An arginine at the end of a helix, flanked by two histidines, marks this site on a helicase associated domain protein from Streptomyces. The binder is an antibody Fv. Every complex described here is a computed model, and every outcome is a prediction rather than a measurement.

Target: MQLLELFLHRHGRAPTARETLRVDGDTVQIGAWLAKARTKHRADGLPDEHASLVAALFDGDWTNDTAQPVALV

Starting design: VH: QVQLQQPGAELVKPGASVKLSCKASGYTFTKYIMNWVKQRPGQGLEWIGNIFVLSGSTNYNEKFKRKATLTVDTSSSTAYMQLSSLTSDDSAVYYCVRSEIPSAALRYWGQGTLVTVSA VL: DIVMTQAAPSVSVTPGESVSISCRSSKSVVDSGDLILLYWFLQRPGQSPQLLIYRASDRASGVPDRFSGSGSGTAFTLRISRVEAEDVGVYYCLQGIELSQTFGAGTKLELK

Co-folded model of the target and the binder:
Amino acid sequence: MQLLELFLHRHGRAPTARETLRVDGDTVQIGAWLAKARTKHRADGLPDEHASLVAALFDGDWTNDTAQPVALV
Amino acid sequence: QVQLQQPGAELVKPGASVKLSCKASGYTFTKYIMNWVKQRPGQGLEWIGNIFVLSGSTNYNEKFKRKATLTVDTSSSTAYMQLSSLTSDDSAVYYCVRSEIPSAALRYWGQGTLVTVSA
Amino acid sequence: DIVMTQAAPSVSVTPGESVSISCRSSKSVVDSGDLILLYWFLQRPGQSPQLLIYRASDRASGVPDRFSGSGSGTAFTLRISRVEAEDVGVYYCLQGIELSQTFGAGTKLELK
Repeated sequence: MQLLELFLHRHGRAPTARETLRVDGDTVQIGAWLAKARTKHRADGLPDEHASLVAALFDGDWTNDTAQPVALV
Repeated sequence: QVQLQQPGAELVKPGASVKLSCKASGYTFTKYIMNWVKQRPGQGLEWIGNIFVLSGSTNYNEKFKRKATLTVDTSSSTAYMQLSSLTSDDSAVYYCVRSEIPSAALRYWGQGTLVTVSA
Repeated sequence: DIVMTQAAPSVSVTPGESVSISCRSSKSVVDSGDLILLYWFLQRPGQSPQLLIYRASDRASGVPDRFSGSGSGTAFTLRISRVEAEDVGVYYCLQGIELSQTFGAGTKLELK
């Protein structure tokens, strides 16, 4: 969750499935994580609290691979 | 216009705590990271920590982990930093700073609060 | 933590000439996709710091093109051409690759 937020702040877009995040000397598979979260949500397997937090980061349907981060003024 | 309003000064006694405020306006408070930066008189900048306002997650410079506590009140669009067990080393200007998207750059700075720790 | 080193505590320059300020990091500040989490700030006397450069080389909005950043990996340079009186102040670099961010100690720019 926090690392997805970090990616969005650094890049201004959602990670693609193959993209990673480098932080504190580690490489995190953030794109694979988001792809898994999308799949789990479509199957009704993601807790509502987690789904709501992820949804808050996007304009529109966050499970769509083309979803964009919330526009900034 | 993005604005971060901080009180100009706080006078506090050694051993006490102080809670510094940073009232945000002109943007959606929950979408951005709030950072805090210390500057002792005549000295350089030190990054203290940040808070991801949406999730409430915090990160701290190890030097400040037992000194500073970062919180937010989303209903008032206000970020807070509590400084505990104050000593003269804590006398400094403290800035709140909002990160930008994209880049995560420390773009928008408050005017700073001068904290003076004096007996 | 990453140590950010600005080796020169001050530099002096004749107005209208150019100066360079160096910053080195103890570890790479590059994210995936070649995103460089290196920033430059100017603090003029009596003012809050101002963002000048992000991603090592991108100028922040409103910053004149006589400010330019360069470098890669662990070694970075801020160049100021045609230096003016308003450029006087302290310049700081910052790394943002770690969750705990780190400023350099600063380099004071003075006019001769």

Numbering runs sequentially along each chain, not by an antibody scheme, and residues without a chain label belong to the target. At the start, the light chain surrounds Arg10, with a salt bridge from light-chain Asp31, and reaches Val23 and Asp24. The heavy chain covers the helix bearing Gln2, Glu5 and His9.

The first candidate combines heavy-chain Tyr32Asp/Ile101Val with light-chain Leu37Tyr/Ile97Thr. In the heavy chain, Tyr32 grazes His9 and Val73, and Ile101 rests on His9; light-chain Leu37 and Ile97 meet Arg10 through packing and a backbone hydrogen bond, respectively. A large loss is predicted. No reliable pose emerges, so no single substitution can be blamed.

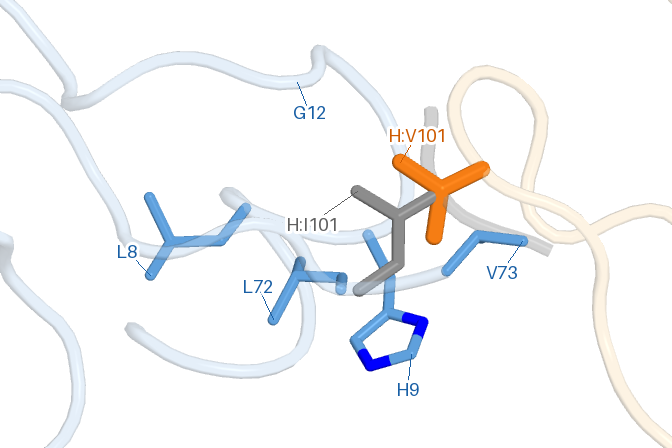
Heavy-chain Ile101Val near His9 and Leu72, with the old side chain gray, the new one orange and target residues blue. Throughout, dashed lines are the polar contacts of just the one model drawn; some don't hold up in repeat predictions, and the text doesn't count them.

Next come heavy-chain Asn59Ser/Ile101Phe and light-chain Leu37Trp, replacing a hydrogen-bond partner of Gln2 and residues that pack on His9 and Arg10, respectively. The set is predicted to be harmless, though no better. Heavy-chain Ser59 keeps the bond, heavy-chain Phe101 extends to Gly12, Pro69, Ala71 and Leu72, and light-chain Trp37 adds His11. Light-chain Asp31 loses its salt bridge, perhaps offsetting the extra packing.

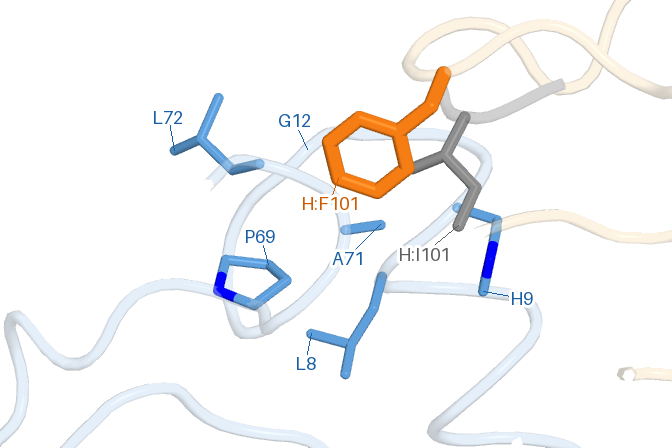
Heavy-chain Ile101Phe among His9, Gly12, Pro69, Ala71 and Leu72.

Heavy-chain Ile101Pro/Ser103Thr/Ala104Gly is paired with light-chain Ile97Val. The original heavy-chain residues pack on His9 and Arg10 and bond to their backbone, while the light-chain isoleucine bonds to Arg10. This is expected to reduce affinity sharply. Light-chain Val97 keeps its bond, but heavy-chain Thr103 and Gly104 only brush His9 and Arg10. Proline and glycine alter backbone preferences, which may disrupt the loop's hydrogen bonding.

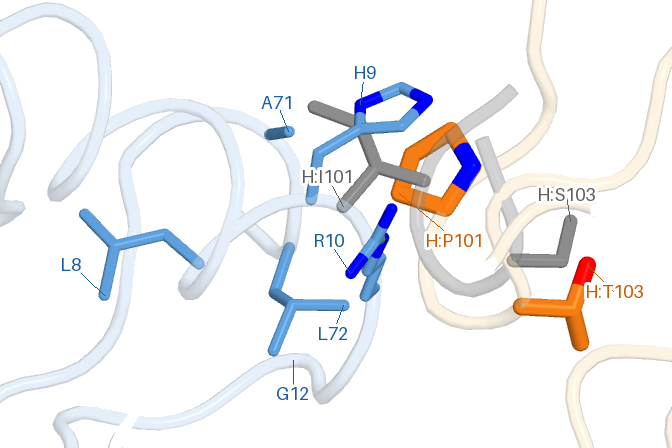
Heavy-chain Ile101Pro/Ser103Thr beside His9 and Arg10.

Heavy-chain Tyr32Ile/Ile33Val and light-chain Leu35Val shrink three side chains: the tyrosine skims His9 and Val73, the isoleucine touches His9, and the leucine spans Arg10 and His11. The predicted effect is negative. Heavy-chain Val33 still meets His9, but heavy-chain Ile32 makes no lasting contact and light-chain Val35 reaches only His11. Shorter side chains may simply cover too little.

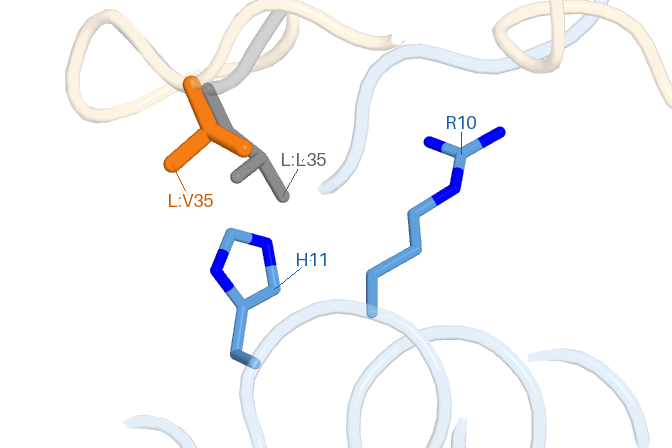
Light-chain Leu35Val next to Arg10 and His11.

Light-chain Glu98Asp shortens an acidic residue that lies against the like-charged Asp24. The substitution is predicted to be helpful, and this becomes the best design so far. The like charges remain close, but the new aspartate hydrogen-bonds to the backbone of Asp24. Losing one methylene probably positions the carboxylate better for that bond.

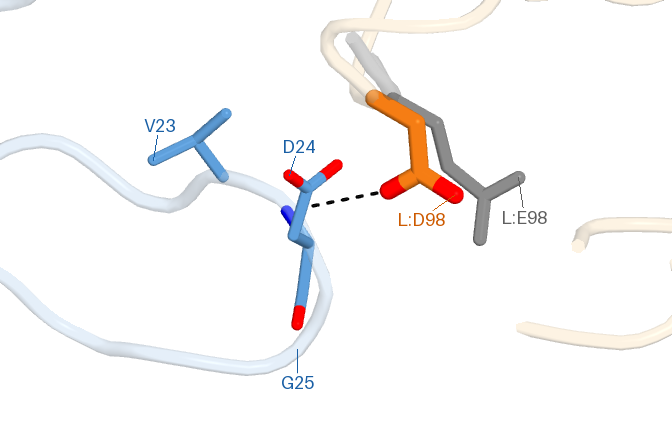
Light-chain Glu98Asp by Val23, Asp24 and Gly25.

On that background come heavy-chain Ser57Met/Pro102Val/Ala104Asn and light-chain Asp31Ser. The old heavy-chain residues meet Gln2, His11 and the His9 backbone, respectively, and the aspartate pairs with Arg10 and bonds to the Arg22 backbone. Predicted affinity falls steeply, and the model cannot place the antibody confidently. Removing the charge partner of Arg10 is one possible cause among several.

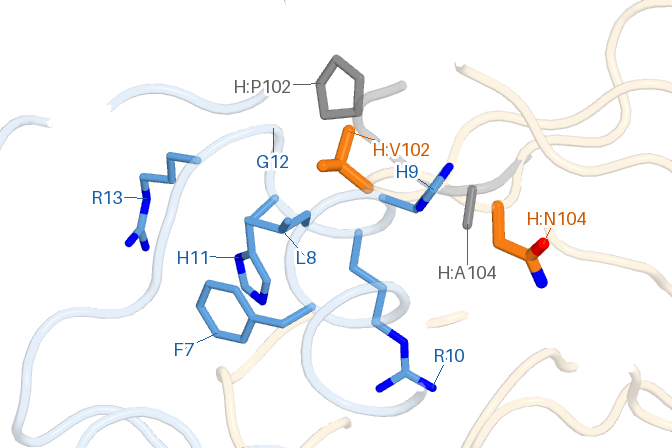
Heavy-chain Pro102Val/Ala104Asn, laid onto the earlier design's pose, near His9, Arg10 and His11.

Heavy-chain Ser103Gly removes the side chain from a residue whose backbone bonds to those of His9 and Arg10. The predicted effect is neutral, and the serine stays. Glycine keeps both bonds, suggesting that the main chain does the work here.

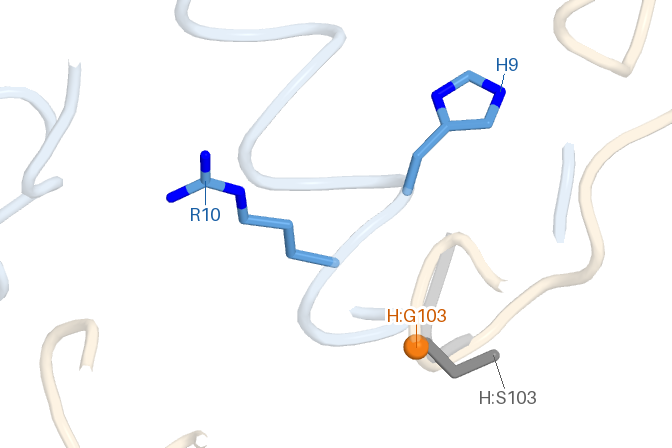
Heavy-chain Ser103Gly alongside His9 and Arg10.

Another candidate joins heavy-chain Tyr32His/Pro102Thr to light-chain Leu99Met. The tyrosine now bonds to the Val73 backbone, the proline touches His11, and the leucine packs on Val23 and Asp24, bonding to the latter through its backbone. The result is a predicted gain, and all three are carried forward. Heavy-chain His32 rests on Ala71 and heavy-chain Thr102 on Gly12, while light-chain Met99 keeps the leucine's contacts and adds Gln2. Broader packing may help, though the credit cannot be divided.

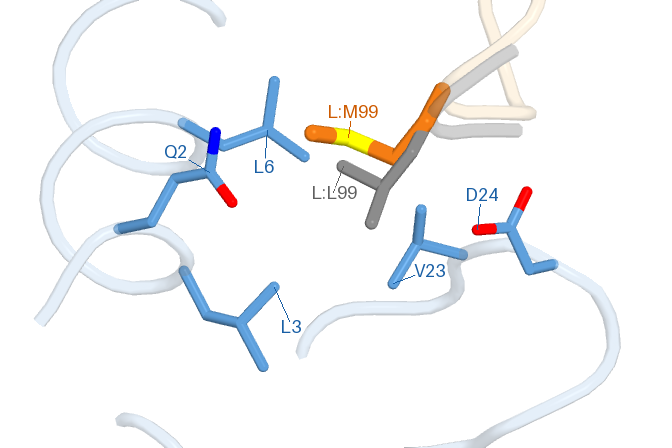
Light-chain Leu99Met among Gln2, Leu6, Val23 and Asp24.

Heavy-chain Phe52Ser/Asn59Pro/Thr102Pro and light-chain Met99Leu include two reversions. The outgoing phenylalanine covers Glu5 and Leu6, the asparagine bonds to Gln2, the threonine touches Gly12, and the methionine spans Gln2, Val23 and Asp24. Together they are expected to enhance affinity, giving a new best design so far. Heavy-chain Ser52 hydrogen-bonds to Glu5, on which heavy-chain Ile33 and Ser55 now pack. Both prolines touch the target only lightly, and light-chain Leu99 retains the methionine's contacts. A closer fit around Glu5 is a plausible explanation.

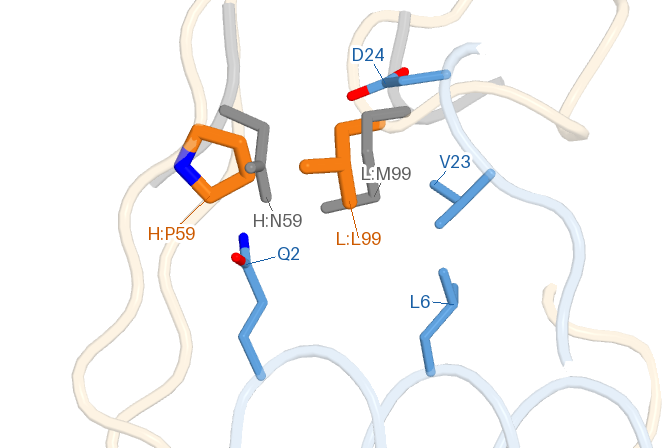
Light-chain Met99Leu and heavy-chain Asn59Pro near Gln2, Val23 and Asp24.

Heavy-chain Leu54Phe/Ser55Glu arrives with light-chain Leu37Pro. The heavy-chain leucine touches Leu57, the serine packs on Met1 and bonds to Glu5, and the light-chain leucine lies against Arg10. The combination is predicted to be very harmful. Heavy-chain Phe54 adds Met1 and Ala56, and light-chain Pro37 still meets Arg10. Heavy-chain Glu55 bonds to the Gln2 backbone but puts a negative charge beside Glu5. That repulsion may contribute, as may the proline's backbone constraints.

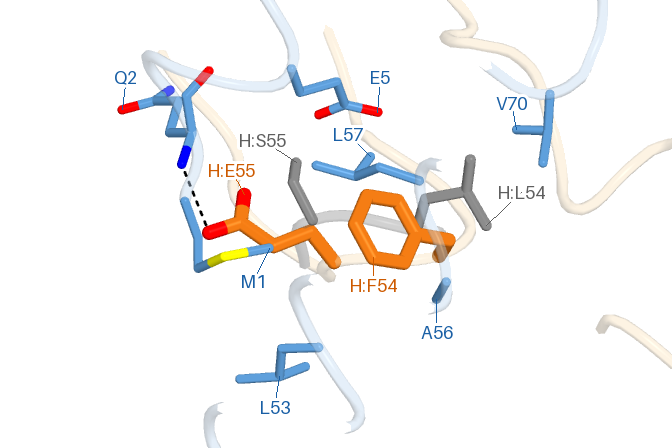
Heavy-chain Leu54Phe/Ser55Glu near Met1, Gln2, Glu5, Ala56 and Leu57.

Heavy-chain Ser52Phe, on its own, restores the original ring in place of the serine bonded to Glu5. A loss is predicted. The ring packs on Gln2, Glu5 and Leu6, but the hydrogen bond disappears, as does the packing of heavy-chain Ile33 and Ser55 on Glu5. This isolates serine's advantage: a small hydroxyl side chain apparently suits the carboxylate and lets its neighbors approach.

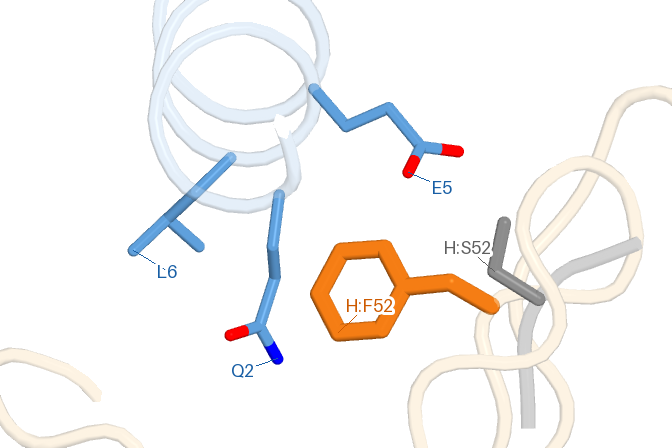
Heavy-chain Ser52Phe against Gln2, Glu5 and Leu6.

Heavy-chain Ala104Tyr accompanies light-chain Val30Arg/Ile97Met/Leu99Pro. The alanine sits against His9 and Arg10, the valine and isoleucine meet Arg22, the isoleucine also bonds to Arg10, and the leucine spans Gln2, Val23 and Asp24. These are expected to reduce affinity. Heavy-chain Tyr104 gains Leu6, and light-chain Arg30 stays peripheral. However, light-chain Met97 loses the Arg10 bond, and light-chain Pro99 keeps only packing on Asp24. Proline has no amide hydrogen to donate, which likely explains its missing backbone bond.

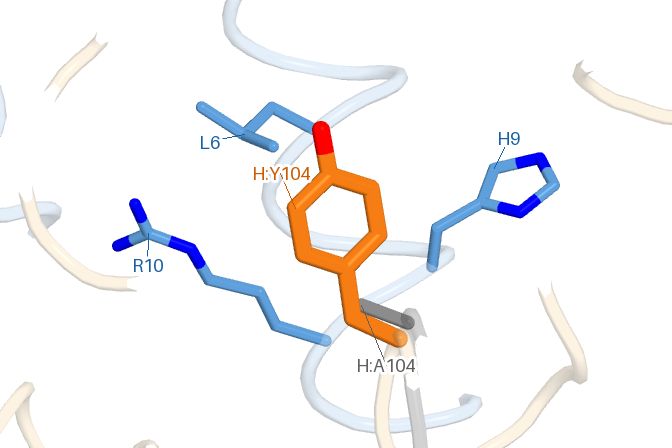
Heavy-chain Ala104Tyr beside Leu6, His9 and Arg10.

Light-chain Leu99Asn puts a polar residue of similar size where leucine packs on Gln2, Val23 and Asp24. The predicted effect is negative. Asparagine keeps the backbone bond to Asp24 and adds another hydrogen bond to it, but gives up the packing. Nonpolar contact seems to be worth more here than the extra bond.

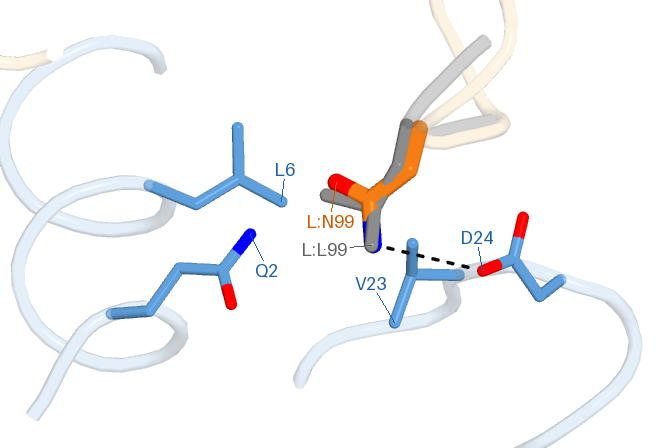
Light-chain Leu99Asn near Gln2, Leu6, Val23 and Asp24.

Heavy-chain Ser103Thr/Ala104Lys is combined with light-chain Asp98Lys. The serine now barely reaches His9, the alanine bonds to its backbone and packs on Arg10, and the aspartate bonds to Asp24. The candidate suffers a large predicted loss and yields no trustworthy pose. Any attraction between light-chain Lys98 and Asp24 fails to rescue it; heavy-chain Lys104 might crowd or repel Arg10.

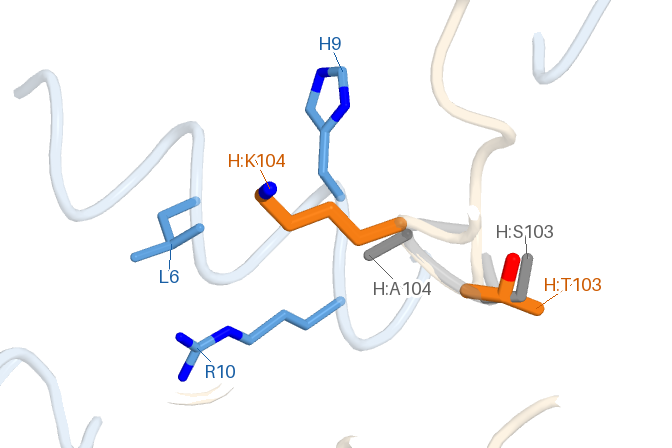
Heavy-chain Ser103Thr/Ala104Lys with Leu6, His9 and Arg10.

Heavy-chain Pro102Ser comes with light-chain Val30Trp/Gly96Val/Ile97Glu. The proline skims His9 through Gly12, the valine grazes Arg22, and the glycine and isoleucine both bond to Arg10 through their backbones. The predicted effect is strongly negative. With no dependable pose, contacts cannot explain it, although replacing glycine could distort the loop holding Arg10.

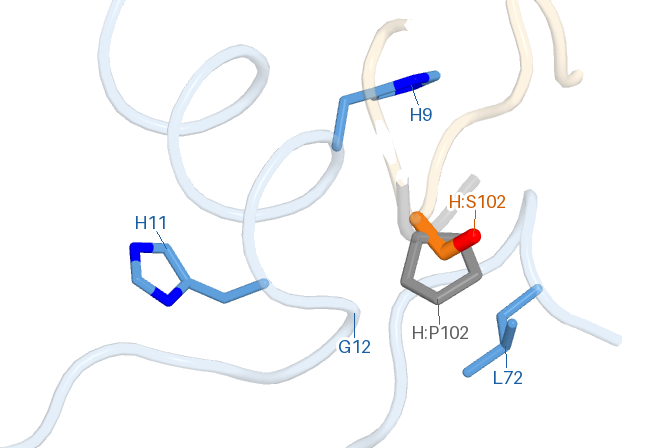
Heavy-chain Pro102Ser, laid onto the earlier design's pose, near His9, His11, Gly12 and Leu72.

The best design overall carries heavy-chain Tyr32His/Phe52Ser/Asn59Pro and light-chain Glu98Asp. Its interface is modeled confidently, and it is predicted to bind far better than the start.

Final design: VH: QVQLQQPGAELVKPGASVKLSCKASGYTFTKHIMNWVKQRPGQGLEWIGNISVLSGSTPYNEKFKRKATLTVDTSSSTAYMQLSSLTSDDSAVYYCVRSEIPSAALRYWGQGTLVTVSA VL: DIVMTQAAPSVSVTPGESVSISCRSSKSVVDSGDLILLYWFLQRPGQSPQLLIYRASDRASGVPDRFSGSGSGTAFTLRISRVEAEDVGVYYCLQGIDLSQTFGAGTKLELK

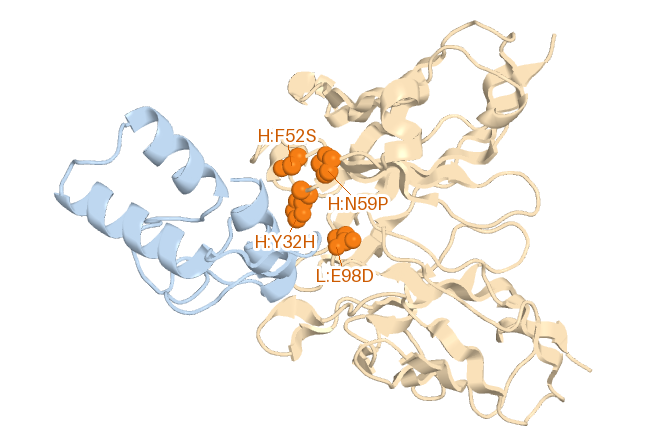
The final complex, target pale blue and binder pale orange, with side chains that differ from the start as orange spheres.

The predictions favor a binder that encloses Arg10, using the charge of light-chain Asp31, the nonpolar side chains of light-chain Leu35 and Leu37, and the backbones of light-chain Gly96 and Ile97. His9 is held by heavy-chain Ile33, Ile101 and the backbone of heavy-chain Ala104. Glu5 favors small hydroxyl side chains, as in heavy-chain Ser52 and Ser55. Around Val23 and Asp24, the models prefer aspartate to glutamate at light-chain position 98, and a nonpolar residue with a free backbone amide at light-chain position 99.

The clearest things to avoid are phenylalanine at heavy-chain position 52 and trading the packing of light-chain Leu99 for a polar contact. Added negative charge beside Glu5 and replacements of heavy-chain Ala104 also accompany predicted losses, but only in combinations, so those warnings are less certain.